# Fitting a nanobody to a YHS domain

A methionine, its flexible, greasy side chain carried on a strand, marks this site on a YHS domain-containing protein from the Terrabacteria group. Aspartates follow it along the strand, and a short helix lies nearby. The binder is a 125-residue nanobody. Every structure and binding effect described here is computed, and none has been measured.

Target sequence: MPKIPFFSKHPDTATDPVCKMDVDVSNPNGGTHEHDGETYYFCAPGCRVAFSKEPAKYLDPNFEGMHM

Starting nanobody: QVQLVESGGGVVQPGRSLRLSCAASGSTSNIFVMGWYRQAPGKQRELVASININNGRTNYADSVKGRFTISRDNSKNTMYLQMNSLKPEDTAVYYCYAMSDDYDGGILTGPVMYWGQGTQVTVSS

The two are predicted to dock like this:
Amino acid sequence: MPKIPFFSKHPDTATDPVCKMDVDVSNPNGGTHEHDGETYYFCAPGCRVAFSKEPAKYLDPNFEGMHM
Amino acid sequence: QVQLVESGGGVVQPGRSLRLSCAASGSTSNIFVMGWYRQAPGKQRELVASININNGRTNYADSVKGRFTISRDNSKNTMYLQMNSLKPEDTAVYYCYAMSDDYDGGILTGPVMYWGQGTQVTVSS
Repeated sequence: MPKIPFFSKHPDTATDPVCKMDVDVSNPNGGTHEHDGETYYFCAPGCRVAFSKEPAKYLDPNFEGMHM
Repeated sequence: QVQLVESGGGVVQPGRSLRLSCAASGSTSNIFVMGWYRQAPGKQRELVASININNGRTNYADSVKGRFTISRDNSKNTMYLQMNSLKPEDTAVYYCYAMSDDYDGGILTGPVMYWGQGTQVTVSS
């Protein structure tokens, strides 16, 4: 059988729950962290560290992102 | 440790252009995102545009896509927002922001966010 080229659909993106930036799930610059069976993706290592300390804070629907 | 200074705001007629600048100074080496928020009178502050310093990816609010362009110089200390085809609904105070990885004693402690003082953009006929 001839080899059929695989065309991925759109690369999946996820929203970093800390900074609210979109991140490619295949190459997240901040790595990943699992919480309650869900994988989260981060744009920078500091976001991953912040999330790992207080995941409920960043998953709260009232959290609007990092502000001063 | 990071100070942000906006410039380039002003009063313009609809359909004209403005270019905002944001100069970052201080401990800038760990900045990973820069961008712009805006706040119109009586409205909540909203994200306008952002740029990931590490990979150059940009994000835009739907209301400005195709009209605004965020960019930065090679030093990553100055960021720009080119605003074309301005509309009255673009009237707002525009705030530069930056996000930086923060360290304490060599240990990564999380992100920190810095804000400029804002620059007024007014679009009126």

Numbering runs sequentially along each chain, without an antibody scheme. Initially, the nanobody's CDR1 and CDR2 loops meet the target's Met21, CDR2 also reaches Asp24, and CDR3 lies along the helix around Gly46. Each variant makes substitutions in the incumbent, the best nanobody so far, and is compared with it.

## 1. What happens with Val33 to Gln and Asn52 to Ser?

The pair is expected to enhance affinity, and the variant becomes the incumbent. In CDR1, Gln33 packs against target Met21, as valine did. In CDR2, the smaller Ser52 trades a light touch on target Cys43 for one on Met21.

The neighbours shift too: binder Asn54 gains a hydrogen bond to the target's Cys43 backbone and Arg57 settles against target Asp22, while binder Ser50 leaves Met21. The benefit may come from this rearrangement.

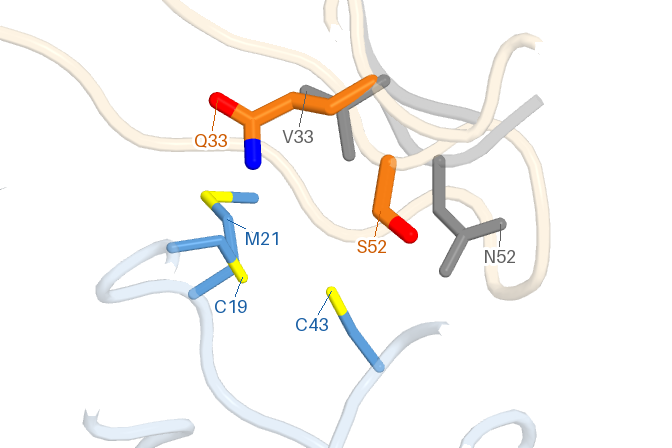
Val33 to Gln and Asn52 to Ser near target Cys19, Met21 and Cys43, with old side chains gray, new ones orange and target residues blue. Only one of the repeated predictions is pictured each time, with dashes for its possible hydrogen bonds; some don't hold up in repeat predictions, and the text doesn't count them.

## 2. How do Asn54 to Thr and Leu108 to Met fare?

Together they are expected to reduce affinity. Thr54 in CDR2 still rests on target Asn29, but loses asparagine's hydrogen bond to the Cys43 backbone. Met108 in CDR3 covers the same target residues as leucine: Pro45, Gly46 and Val49. The missing bond is the visible difference, though methionine's flexibility could also cost something.

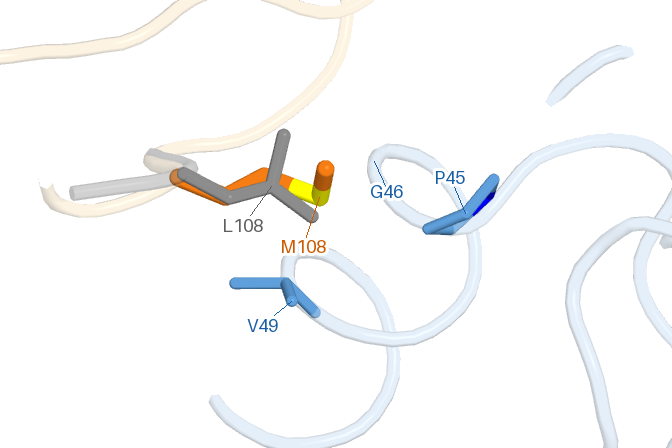
Leu108 to Met beside target Pro45, Gly46 and Val49.

## 3. What about Arg57 to Tyr and Pro111 to Ile?

Affinity is expected to rise, so both substitutions carry forward into a new incumbent. In CDR2, Arg57 formed a salt bridge with target Asp24. Tyrosine replaces it with a hydrogen bond and packs against both Asp22 and Asp24, plausibly because it combines a broad ring with a polar tip.

In CDR3, Ile111 keeps proline's contacts with target Gly46, Cys47 and Met66. Binder Ser50 and Asn59 gain packing on target Met21, while framework Tyr37 leaves target His67. Neither substitution can be credited alone.

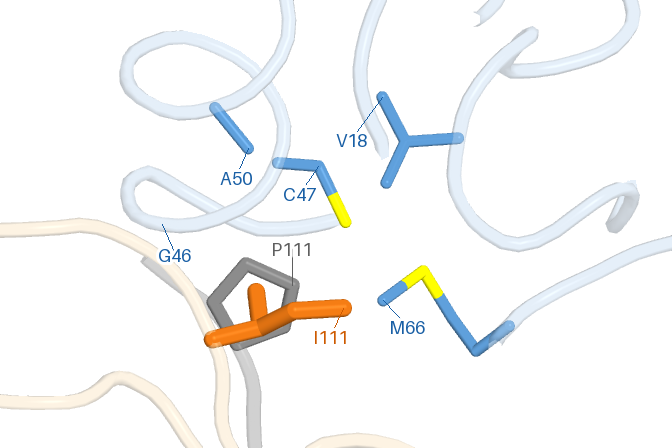
Pro111 to Ile among target Val18, Gly46, Cys47, Ala50 and Met66.

## 4. Where do Ser52 to Tyr and Tyr57 to Phe lead?

They lead to a large expected reduction in affinity. Tyr52 reaches much further than serine, packing against and hydrogen bonding to target Asn29 and Cys43. But Phe57, lacking the hydroxyl, loses target Asp24 and keeps only Asp22. Binder Ser50 leaves target Met21, and Asn55 loses its hydrogen bond to the Asp22 backbone. The new contacts apparently cannot make up for a looser hold on the strand.

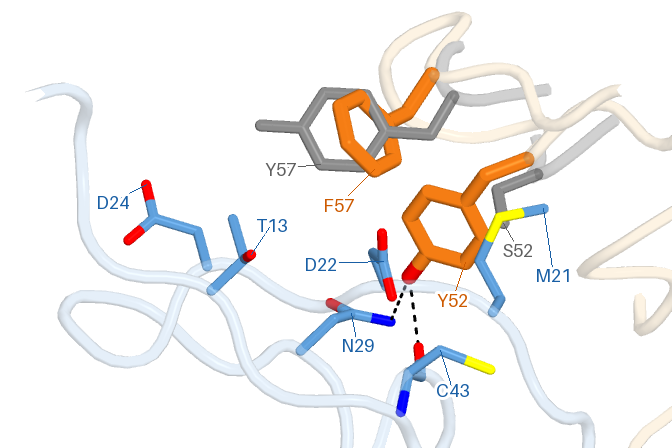
Ser52 to Tyr and Tyr57 to Phe with target Met21, Asp22, Asp24, Asn29 and Cys43.

## 5. What follows from Ser50 to Tyr and Asp101 to Leu?

This variant is expected to reduce affinity sharply. Tyr50 in CDR2 keeps the contact with target Met21 and adds a hydrogen bond to the Asp22 backbone. In CDR3, however, Asp101 was bonded to the target's Gly46 backbone, and nonpolar leucine only grazes that region.

Binder Asn55 and Tyr57 also lose their hydrogen bonds to the strand, and Phe32 leaves target Cys19. Either substitution could be behind the disruption.

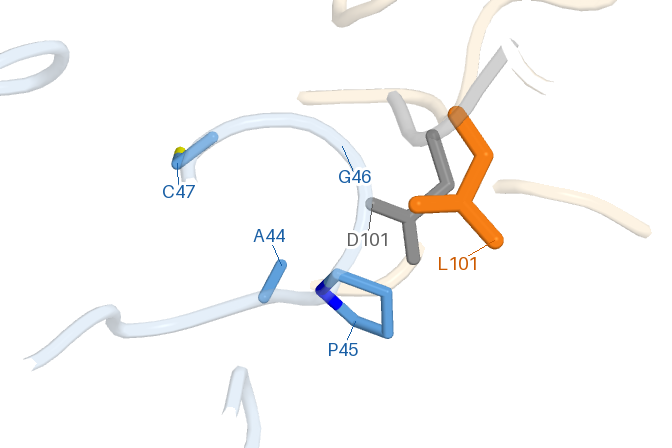
Asp101 to Leu beside target Ala44, Pro45, Gly46 and Cys47.

## 6. How does the nanobody take Tyr57 to Ala and Leu108 to Phe?

Affinity is expected to fall steeply, and no reliable binding pose emerges. Alanine removes the ring and hydroxyl that met target Asp22 and Asp24, while phenylalanine brings a rigid ring to leucine's place on the helix. Lost contact and crowding are both possible, but the new contacts are unknown.

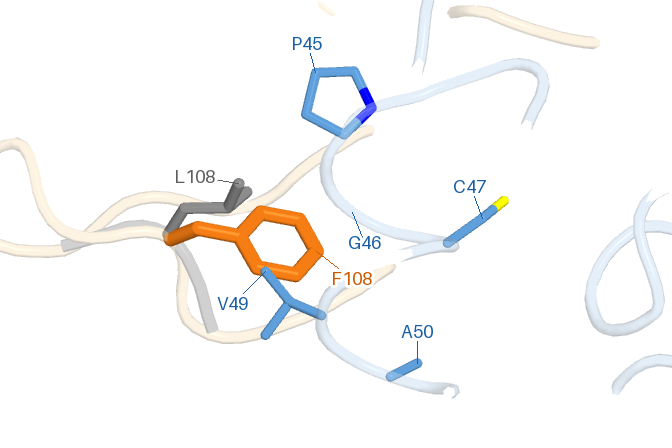
Leu108 to Phe, laid onto the incumbent's pose, near target Pro45, Gly46 and Val49.

## 7. What comes of Gln33 to Val and Tyr57 to Arg?

Restoring these starting residues is expected to reduce affinity. Val33 only brushes target Met21 and Cys43, where glutamine packed on Met21. Arg57 regains its salt bridge to target Asp24 but lacks tyrosine's packing, and binder Phe32, Ser50 and Asn55 each lose a contact. Charge pairing seems not to replace a close fit along the strand.

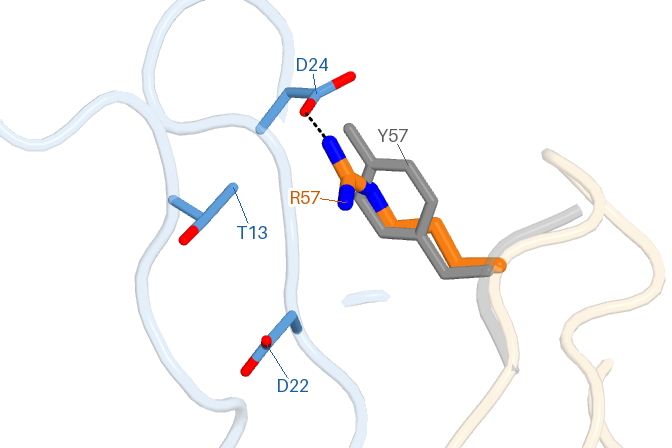
Tyr57 to Arg near target Thr13, Asp22 and Asp24.

## 8. What do Phe32 to Pro and Tyr57 to Lys do?

A large drop in affinity is expected. In CDR1, Phe32 spanned target Cys19, Ala44 and Cys47, whereas proline reaches only Ala44, although binder Met99 picks up Cys47. Lys57 merely skims the target strand despite a charge that complements its aspartates, and binder Ser50 and Asn55 lose their hold there. Both positions give up an aromatic surface, which may explain the drop.

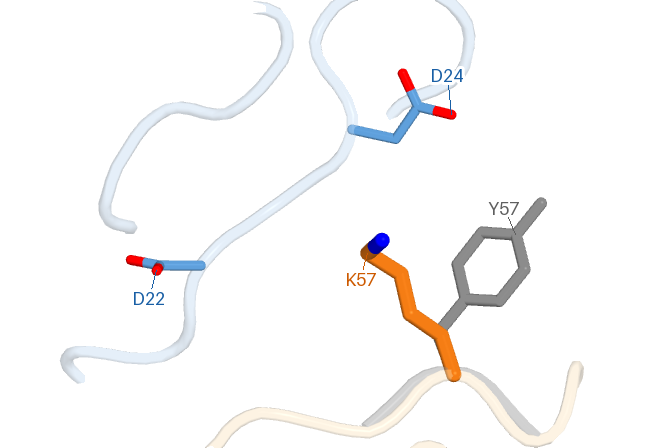
Tyr57 to Lys near target Asp22 and Asp24, with the old binder laid onto the new pose.

## 9. How do Asn59 to Tyr and Leu108 to Pro compare?

Expected affinity is lower than the incumbent's. Tyr59 in CDR2 packs on target Met21 as asparagine did, finding no new partner. Pro108 keeps target Pro45 and Val49 but loses Gly46. Glycine leaves the helix backbone open to a covering side chain, and proline may be too compact to supply one.

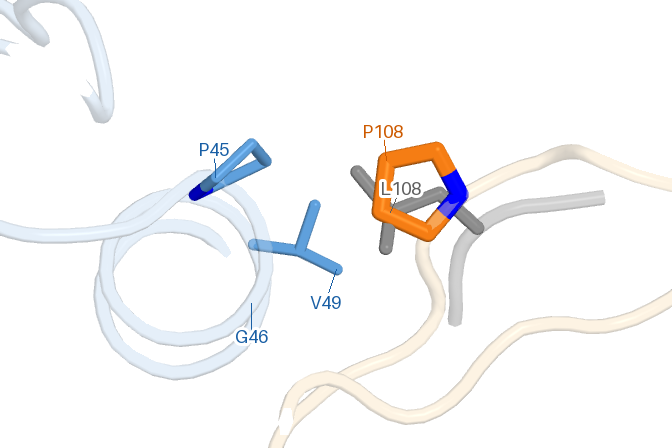
Leu108 to Pro against target Pro45, Gly46 and Val49.

## 10. What is the effect of Asp101 to Met and Gly110 to Ser?

These CDR3 substitutions are expected to reduce affinity greatly, leaving the pose uncertain. Methionine cannot reproduce aspartate's hydrogen bond to the target's Gly46 backbone. Serine adds a side chain where glycine lightly touched target Gly46, Val49 and Ala50, and might crowd the helix or restrict the loop.

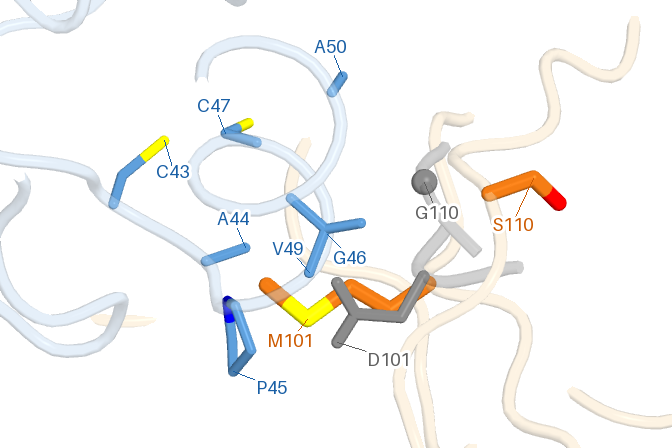
Asp101 to Met and Gly110 to Ser, laid onto the incumbent's pose, near target Gly46, Val49 and Ala50.

## 11. What happens with Leu108 to Tyr and Thr109 to Asn?

The expected loss of affinity is large, and the model cannot place the nanobody with confidence. Tyrosine puts a bulky, polar-tipped ring where leucine met a nonpolar patch. Thr109 bonded to target Lys53 through its own backbone, which asparagine could do in principle, so any harm there might come through loop shape.

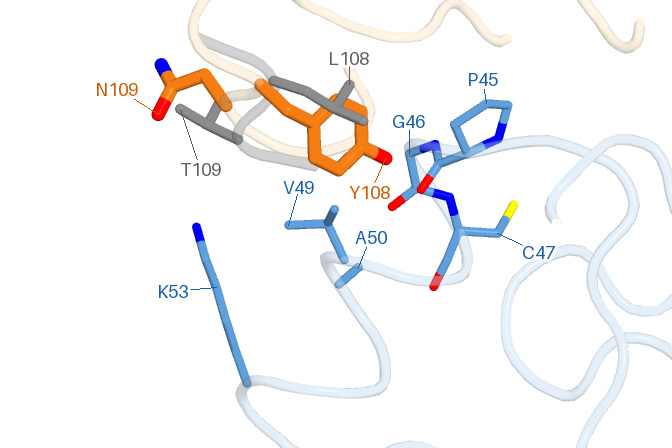
Leu108 to Tyr and Thr109 to Asn, laid onto the incumbent's pose, near target Pro45, Gly46, Val49 and Lys53.

## 12. How do Tyr57 to His and Thr58 to Met turn out?

The pair is expected to weaken affinity. His57 preserves the hydrogen bond to target Asp24 and the packing on Asp22, but its smaller ring no longer packs on Asp24. Met58, also in CDR2, grazes target Met21 as threonine did. Binder Tyr37 gains packing and a hydrogen bond with target His67, while Ser50 leaves Met21. The remaining bond to Asp24 may limit the damage.

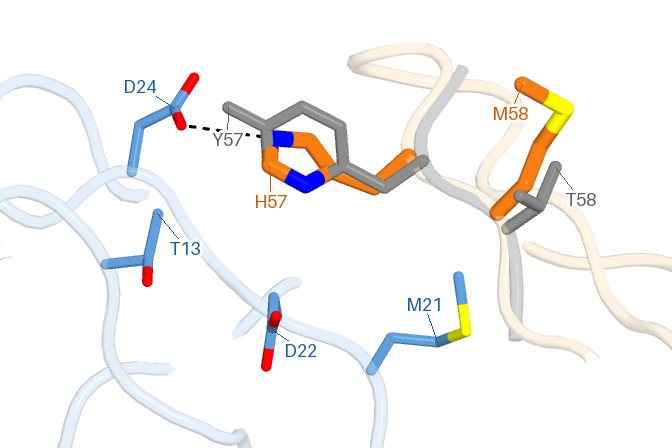
Tyr57 to His and Thr58 to Met near target Met21, Asp22 and Asp24.

## 13. What about Phe32 to Leu and Ile51 to Met?

Affinity is expected to decline markedly. Like proline, Leu32 holds target Ala44 but loses Cys19 and Cys47, with binder Met99 again taking up Cys47. Met51 in CDR2 stays as marginal to target Met21 as isoleucine was, and binder Asn55 loses its hydrogen bond. Hydrophobic character alone seems insufficient at position 32, though Met51 may also disturb its loop.

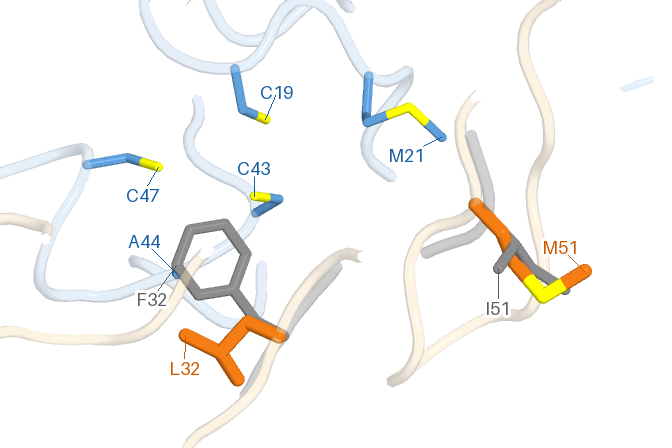
Phe32 to Leu and Ile51 to Met with target Cys19, Met21, Ala44 and Cys47.

## 14. Where do Asn55 to Leu and Leu108 to Ile lead?

The result is a steep expected fall in affinity, with no dependable pose. Leu55 lacks the amide with which asparagine can bond to the target's Asp22 backbone. Isoleucine matches leucine's size but branches closer to the backbone, which could alter the fit on the helix. Their separate effects are unknown.

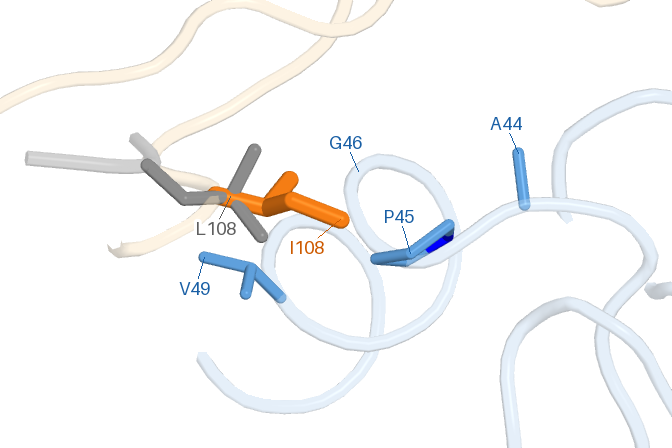
Leu108 to Ile, laid onto the incumbent's pose, beside target Pro45, Gly46 and Val49.

## 15. What comes of Phe32 to Trp and Tyr57 to Trp?

The larger rings are expected to reduce affinity substantially. Trp32 packs on target Ala44 and Pro45, abandoning Cys19 and Cys47. Trp57 lies against target Thr13, Asp22 and Val23 but loses Asp24, and binder Asn55 loses its hydrogen bond. Both rings find other surfaces, suggesting that shape matters more here than aromatic bulk.

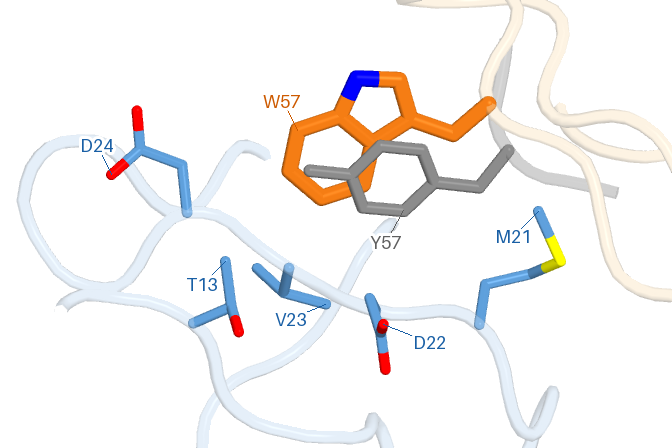
Tyr57 to Trp among target Thr13, Asp22, Val23 and Asp24.

## 16. How do Thr109 to Glu and Gly110 to Asn fare?

Expected affinity drops heavily, and the binding arrangement is unresolved. Glutamate might in principle pair with target Lys53, previously held by the backbone of Thr109, but nothing confirms this. Asparagine, like serine earlier, replaces a glycine lying close to the helix, where space or backbone freedom may matter.

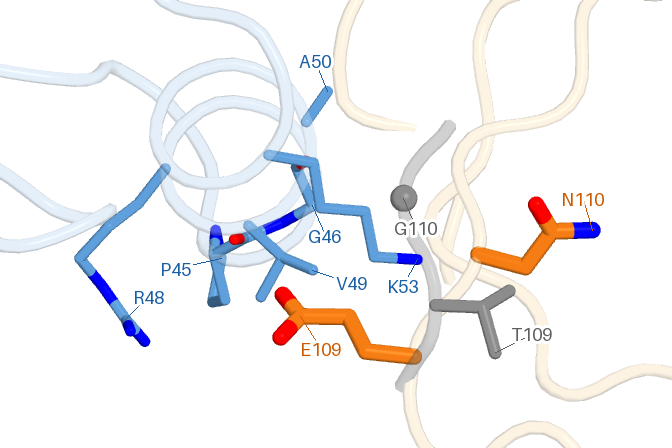
Thr109 to Glu and Gly110 to Asn, laid onto the incumbent's pose, near target Gly46, Val49, Ala50 and Lys53.

## What does this target want from a binder?

The best design overall is variant 3, carrying Val33 to Gln, Asn52 to Ser, Arg57 to Tyr and Pro111 to Ile. Its predicted affinity is far above that of the starting nanobody, and its interface is modelled with confidence.

Final nanobody: QVQLVESGGGVVQPGRSLRLSCAASGSTSNIFQMGWYRQAPGKQRELVASISINNGYTNYADSVKGRFTISRDNSKNTMYLQMNSLKPEDTAVYYCYAMSDDYDGGILTGIVMYWGQGTQVTVSS

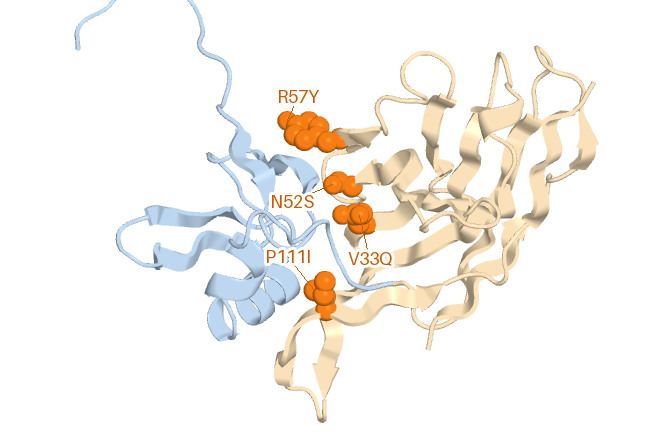
The final complex, with the target pale blue, the binder pale orange and side chains that differ from the start as orange spheres.

Because substitutions came in pairs, preferences at single positions remain inferences. Along the target strand, the predictions favor a ring with a polar tip, binder Tyr57, against Asp22 and Asp24, with Asn55 bonding to the Asp22 backbone. The binder's modest polar side chains Gln33, Ser50 and Asn59 surround target Met21, while position 52 stays small and Asn54 rests on target Asn29.

Around the helix, they favor binder Phe32 spanning target Cys19, Ala44 and Cys47, and Asp101 accepting a hydrogen bond from the Gly46 backbone. Aliphatic Leu108 and Ile111 cover the helix, with Gly110 between them and the Thr109 backbone meeting target Lys53. Binder Met99, Met113 and Trp115 add nonpolar packing on the target's Met66 or Met68.

The predictions argue against nonpolar replacements at binder positions 55 and 101, aromatic rings at 108, a side chain at 110, and either shrinking or enlarging the rings at 32 and 57. New contacts elsewhere are not expected to repay a weakened hold on the strand and helix.